# Mutating a minibinder against a Lysinibacillus DUF3658 domain-containing protein

Target sequence: MIWTCQNAHEQIGLRLVLGMLEQKTNAIYVLDTFQLFHELYTLPQLAEDHYPRSTGEVSTEDLLYFYEHFQGRPLKEALRHSLCKEGLNLLMDDYNCIHTWKYHELWGNNNEDREDDLIIACAKRLQEEQEETHYQVAARLIGEVLGHMEELREVEWIDYRLRQLIQQGIFTYEGELKGILHYKVKLADATNYNPS

Starting binder sequence: MSAATRFYVYYYALESVSRELSKKDSLTEREFRRFMRHASLVVYYLERGGFSDEFYEEIMRFLRFLYSYFKEKYERS

This is the structural model for those sequences.
Amino acid sequence: MIWTCQNAHEQIGLRLVLGMLEQKTNAIYVLDTFQLFHELYTLPQLAEDHYPRSTGEVSTEDLLYFYEHFQGRPLKEALRHSLCKEGLNLLMDDYNCIHTWKYHELWGNNNEDREDDLIIACAKRLQEEQEETHYQVAARLIGEVLGHMEELREVEWIDYRLRQLIQQGIFTYEGELKGILHYKVKLADATNYNPS
Amino acid sequence: MSAATRFYVYYYALESVSRELSKKDSLTEREFRRFMRHASLVVYYLERGGFSDEFYEEIMRFLRFLYSYFKEKYERS
């Protein structure tokens, strides 16, 4: 047993390493596995029972329940291969950033703007909740977008798309285009004059 | 990106999901798991964001309220 870690980061990292050793994985099962593990870890804290707050106290029983509950073992070979490639990226990056940039490679060529309509719709929804249209912190809009998605997406991917929409003039912004807490966005005025 | 920054993004995501689910009389298992997914991410980054104990307890109190609220809706189904 190679998992002896005391927190969720290390436990998930060890599982990704095990997937690398088996050499077949896919990103969907990594994300589902991550979600299930977090649900097991989080439920005691939210049920108002007095469980430990430390994420480093993930027990052997929780890991065994996770293994037994995840009956997708026939897909483990496909998951294993994806984890071998993507697991190195996750280990180099914070595990909290299970990046969906591999999704674009794994799911084939979806045009890179497929989320753009959702971003615009979320922005409209946020602006309609207010009496006056004003700039929203980018993190607020990105959160709204993530909350409307069925599949987990990388925060950085939505940030990238939002910056492209700014460049295209669909959004205006204020602040610094550094981090998602440093700039605010607003949909450009639909009544703007088109001089051509 | 910092853990604190990720906390805010996932908190906003949880708020969005919670607004949608609150309109329903009951939740399916899939809908309750969707809530749990976002709540789990919020807790994870809350613990790692370097926030004060007071802020942590305030957010956890809110999350426990949401959990009880949506668990009740899930148990009706």

All structures and outcomes described here are computational predictions, and none has been checked by experiment.

## Design 1: Met1Trp

With Met1Trp, predicted binding comes out weaker than for the starting binder, which remains the baseline. Methionine rests against target Val155, Glu156 and Ile180. Tryptophan keeps these contacts and reaches target Asp159, but the binder shifts, suggesting that the bulky ring is hard to accommodate.

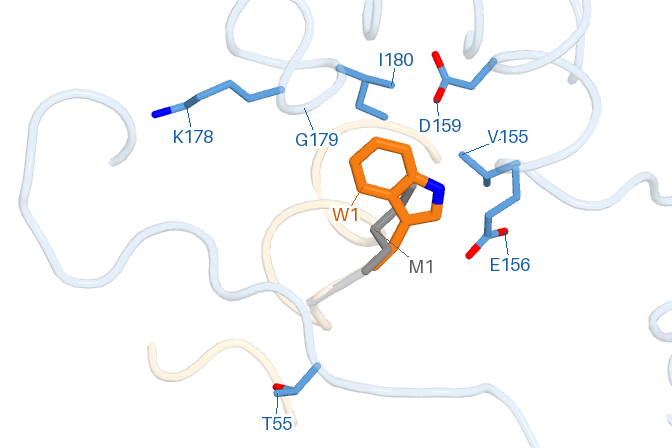
Met1Trp near target Val155, Glu156, Asp159 and Ile180, with the old side chain (gray) overlaid on the new pose, the new side chain orange and target residues blue. Each close-up shows one of several predicted models, with close polar atoms joined by dashes; some don't hold up in repeat predictions, and the text doesn't count them.

## Design 2: Leu41Ile, Glu47Arg and Arg64Phe

For the binder carrying Leu41Ile, Glu47Arg and Arg64Phe, modelled association is on par with the baseline, which is retained. The binder docks differently, however. Position 64 leaves target Gln45, Leu46 and Glu48 for Leu83, while Ile41 meets target Ile98 and Trp101, and Arg47 grazes target Leu91. New hydrophobic packing may offset what is lost.

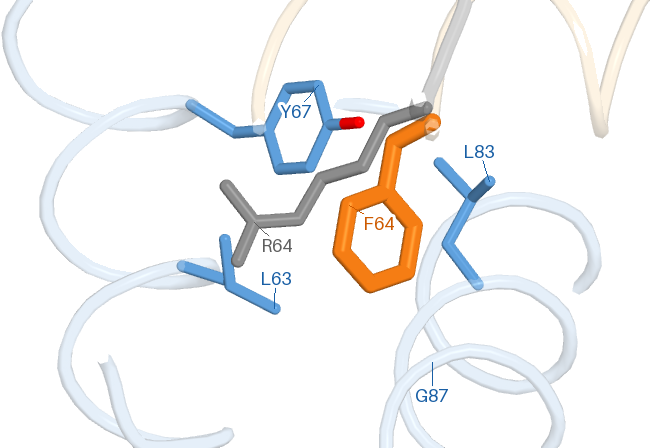
Arg64Phe near target Leu63, Tyr67 and Leu83, with the old binder overlaid on the new pose.

## Design 3: Ser16Lys

Swapped into the baseline, Ser16Lys is predicted to impair binding and is dropped. Serine touches target Glu144 and hydrogen-bonds to target His148. Lysine gains a salt bridge to Glu144, but loses that hydrogen bond and brings its positive charge near target Arg125. A small polar group seems better suited here.

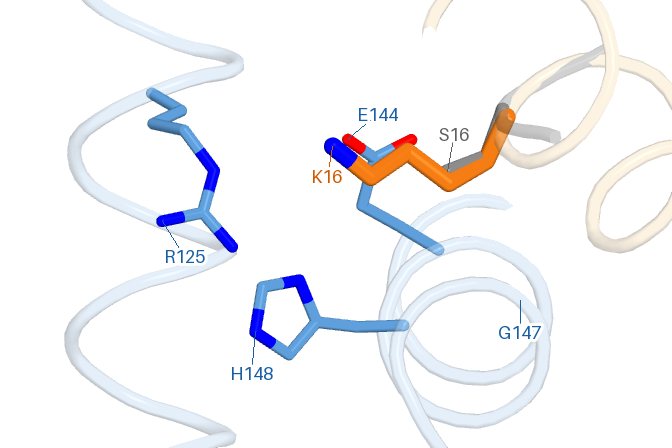
Ser16Lys among target Arg125, Glu144, Gly147 and His148.

## Design 4: Arg64Asp

With Arg64Asp, computed binding is weaker than for the baseline, so arginine stays. Its long side chain lies against target Leu46 and Glu48 and hydrogen-bonds to the backbone of target Gln45. Aspartate is short and cannot donate that bond, which may explain why the binder docks differently, with Asp64 against target Leu79.

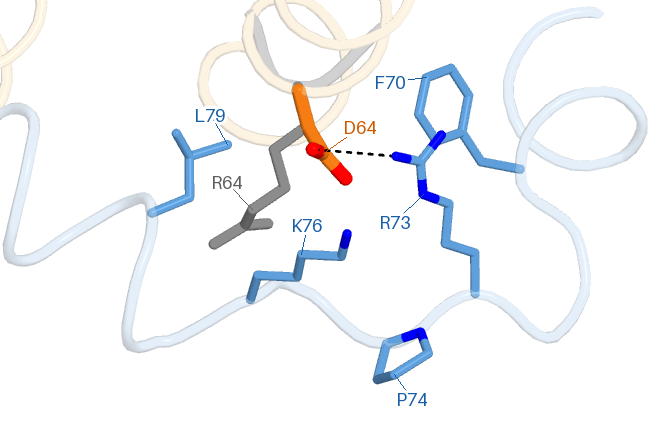
Arg64Asp near target Arg73, Lys76 and Leu79, with the old binder overlaid on the new pose.

## Design 5: Ser18Lys and Phe32Trp

For the binder carrying Ser18Lys and Phe32Trp, predicted association is favored over the baseline, and both mutations are carried forward. Neither position contacts the target steadily before or after, and binder Arg33 loses its salt bridge to target Glu39. The contacts do not explain the gain.

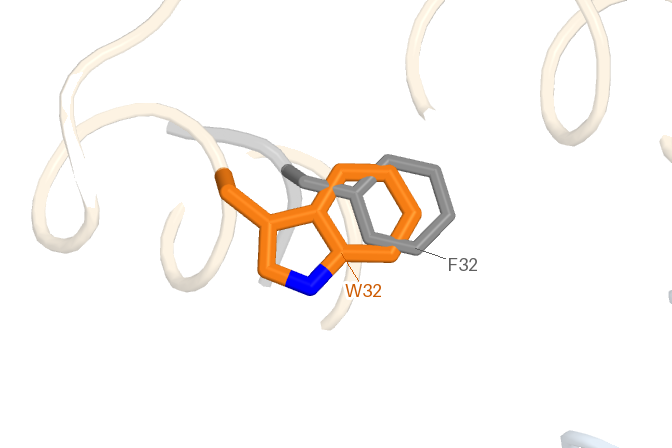
Phe32Trp, with no target residue close enough to show.

## Design 6: Ser40Thr, Ser52Glu and Asp53Glu

Introduced together, Ser40Thr, Ser52Glu and Asp53Glu leave predicted binding essentially unaltered and are not kept. Threonine retains serine's contact with target His38 and adds a hydrogen bond to target Thr42. Position 52 still grazes target Arg53, and position 53 preserves its salt bridge to that arginine. Binder Leu63 loses contact with target Leu46, perhaps cancelling any benefit.

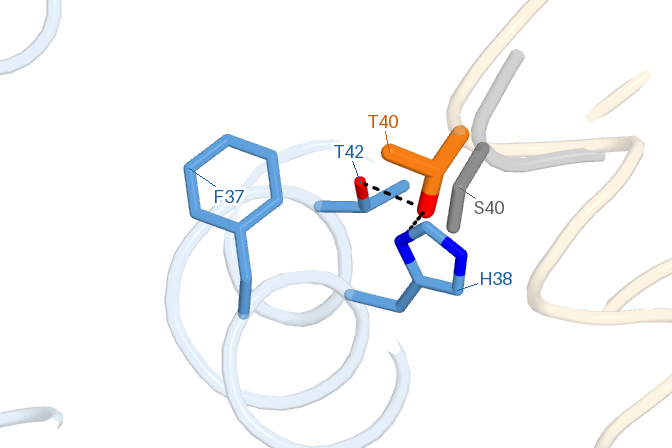
Ser40Thr beside target Phe37, His38 and Thr42.

## Design 7: Val9Leu and Tyr67Lys

With Val9Leu and Tyr67Lys, predicted binding comes out far weaker than for the baseline, and both are discarded. Val9 normally fits against target Ala139, Val155 and Ile180, and Tyr67 against target Leu43, Leu46 and Ala47. The mutant cannot be placed reliably on the target. Leucine may crowd one nonpolar patch, or lysine's charge may disrupt the other.

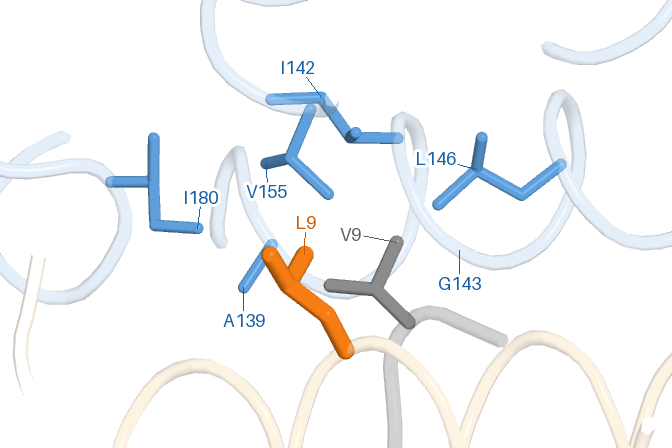
Val9Leu among target Ala139, Leu146, Val155 and Ile180.

## Design 8: Glu20Gln

For the binder carrying Glu20Gln, modelled association is favored, making this the new baseline. Glutamate only brushes target His148. Glutamine lies against that histidine and hydrogen-bonds both to it and to the backbone of target Gly147. The likely reason is that an amide can donate a hydrogen bond to a backbone carbonyl, whereas a similarly sized carboxylate cannot.

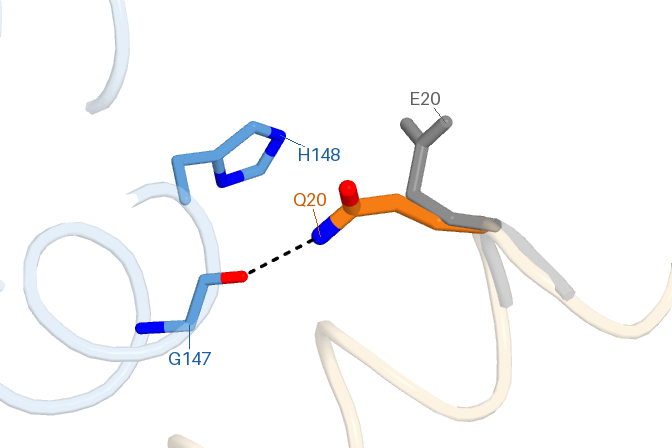
Glu20Gln beside target Gly147 and His148.

## Design 9: Arg6Tyr

Placed in the baseline, Arg6Tyr does not appreciably alter computed binding, so arginine remains. A salt bridge to target Glu156 gives way to a hydrogen bond with that residue and packing against it and target Val155. The exchange appears roughly even, despite added contacts elsewhere, such as binder Met36 with target Leu43.

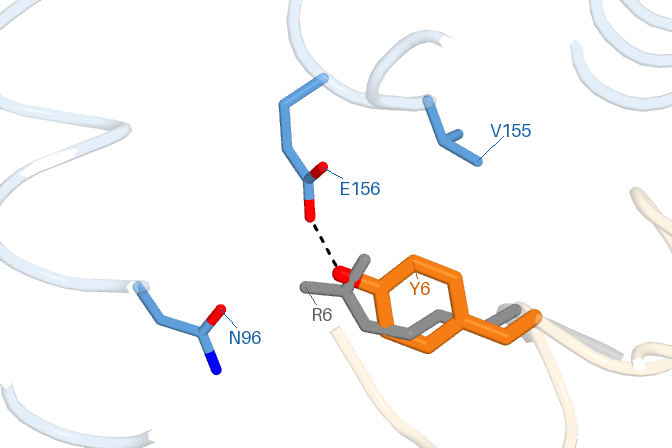
Arg6Tyr near target Asn96, Val155 and Glu156.

## Design 10: Ser40Thr

With Ser40Thr alone, predicted binding about equals that of the baseline, which stands. In this baseline, serine touches target His38 and hydrogen-bonds to target Thr42. Threonine, with its extra methyl group, packs against target Phe37, His38 and Thr42 but lacks the hydrogen bond, apparently a balanced trade.

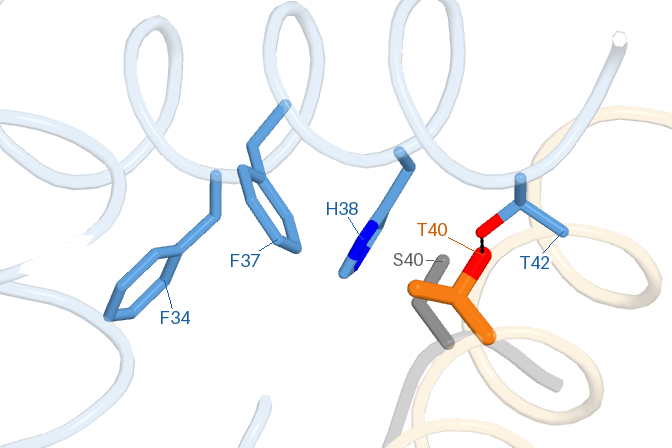
Ser40Thr near target Phe34, Phe37, His38 and Thr42.

## Design 11: Tyr12Arg

For the binder carrying Tyr12Arg, expected association is on par with the baseline, and tyrosine stays. Its ring covers target Ala139, Arg140 and Gly143. Arginine keeps only the Arg140 contact, bringing like charges together, and the binder docks differently. These contacts do not explain why no penalty appears.

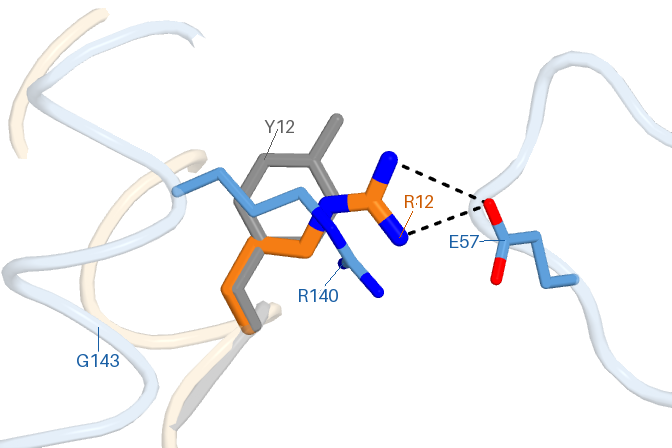
Tyr12Arg near target Glu57, Arg140 and Gly143, with the old binder overlaid on the new pose.

## Design 12: Arg19Glu, Arg37Pro and His38Tyr

Swapped into the baseline, Arg19Glu, Arg37Pro and His38Tyr impair predicted binding and are dropped. Charge reversal at position 19 removes salt bridges to target Glu129 and Glu144 and sets an acid near Glu129. Proline, which tends to disrupt helices, loses arginine's hold on target Leu152 and the Glu150 backbone. Tyr38 improves on histidine's marginal contacts, packing against target Leu146 and Leu152 and bonding to the Leu146 backbone. The binder shifts, and the losses apparently dominate.

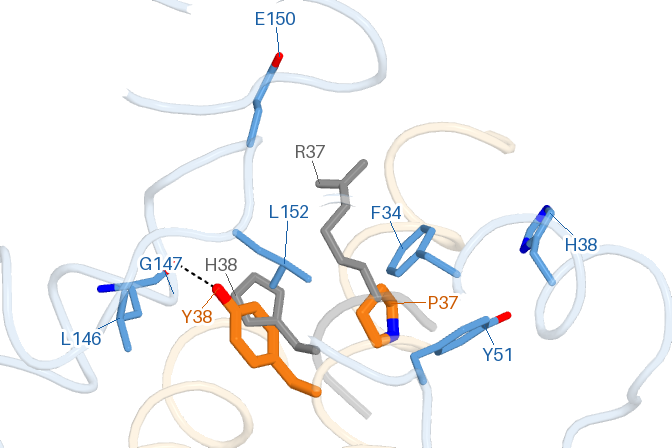
Arg37Pro and His38Tyr near target Leu146, Glu150 and Leu152.

## Design 13: Leu46Asn

With Leu46Asn, computed binding comes out about equal to the baseline, so leucine is retained. Either side chain merely grazes target Arg53, which probably explains why a switch from nonpolar to polar matters little.

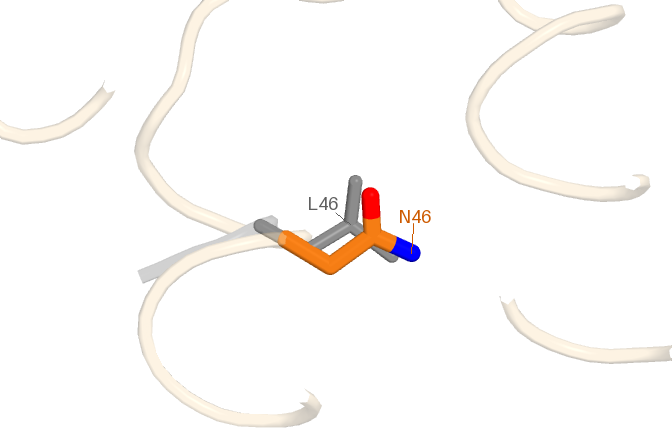
Leu46Asn, with no target residue near enough to draw.

## Design 14: Tyr12Met, Val17Ser and Arg37Phe

For the binder carrying Tyr12Met, Val17Ser and Arg37Phe, predicted association is disfavored, and the baseline stands. Methionine loses tyrosine's contact with target Ala139, while serine replaces packing against target Gly147 with a backbone hydrogen bond. Phe37 touches target Phe34 and Leu152 but cannot reproduce arginine's bond to the target Glu150 backbone. The binder shifts, also losing bonds to target Gly56 and Arg53, so no single cause can be assigned.

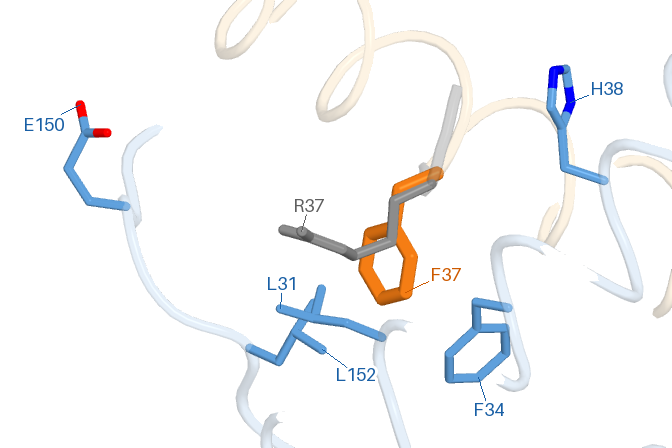
Arg37Phe near target Phe34, Glu150 and Leu152.

## Design 15: Glu15Met, His38Asn and Val43Tyr

Introduced into the baseline, Glu15Met, His38Asn and Val43Tyr boost predicted binding and are carried forward. None of the new side chains contacts the target steadily, and valine's packing against target Thr42 disappears. As the binder shifts, its Arg34 trades a bond to the target Gly147 backbone for a salt bridge with target Glu150, while links to target Glu129 and Gln45 are lost. The benefit may be indirect, but the contacts leave it unexplained.

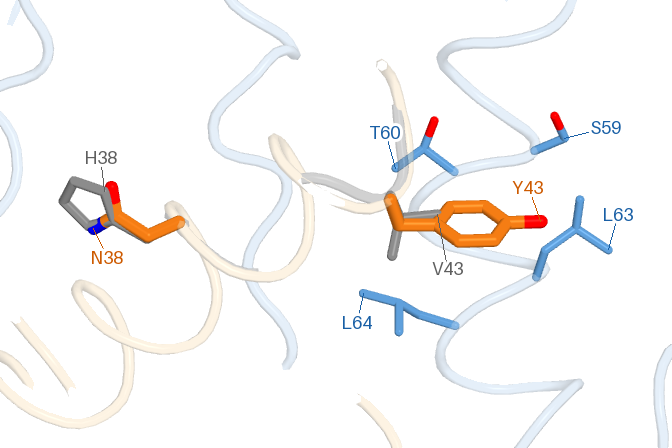
Val43Tyr and His38Asn with target Ser59, Thr60, Leu63 and Leu64, the old binder overlaid on the new pose.

## Design 16: Tyr10Glu, Arg34Gln and Tyr45Phe

With Tyr10Glu, Arg34Gln and Tyr45Phe, modelled binding is far weaker than for the baseline, and all are discarded. The binder docks differently. Position 10 exchanges packing against target Val155 for a salt bridge with target Arg153, and position 34 exchanges its bridge to target Glu150 for a bond to the target Gly147 backbone. Position 45 has no steady contact either way. Lost aromatic packing and the lost Glu150 pairing may both contribute.

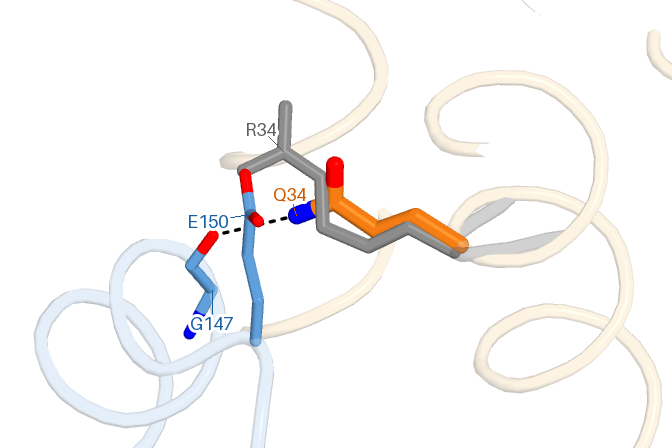
Arg34Gln near target Gly147 and Glu150, with the old binder overlaid on the new pose.

## The final binder and what the target favors

Design 15 is the best overall, combining Glu15Met, Ser18Lys, Glu20Gln, Phe32Trp, His38Asn and Val43Tyr. It is predicted to bind far better than the starting binder, through a confidently modelled interface.

Final binder sequence: MSAATRFYVYYYALMSVKRQLSKKDSLTEREWRRFMRNASLVYYYLERGGFSDEFYEEIMRFLRFLYSYFKEKYERS

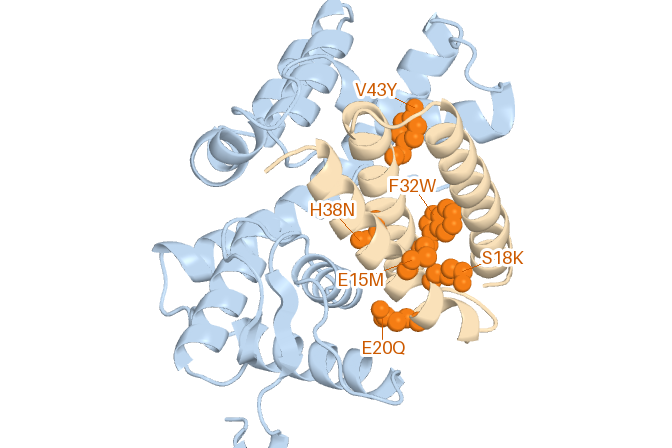
The final complex, with the target pale blue, the binder pale orange and the mutated side chains as orange spheres.

The predictions favor a first helix that presents nonpolar and aromatic side chains to the target surface around Ala139, Gly143, Leu146, Val155 and Ile180. Binder Val9, Tyr10, Tyr12 and Ala13 do this, helped by Thr5 and the terminal Met1. Farther along, they favor a small polar residue at binder position 16 and an amide at 20, both bonding to target His148. Glu20Gln is the only improvement traced to a single mutation.

Binder Arg6, Arg19, Arg33 and Arg34 pair with target Glu156, Glu144, Asp93 and Glu150, respectively, although tyrosine serves about as well at position 6. Binder Arg37 and Arg48 hydrogen-bond to the target backbone.

The predictions disfavor tryptophan at binder position 1, lysine at 16 and aspartate at 64. They also suggest caution in replacing binder Val9, Tyr10, Val17, Arg19, Arg34, Arg37 or Tyr67, though each was changed only alongside other residues.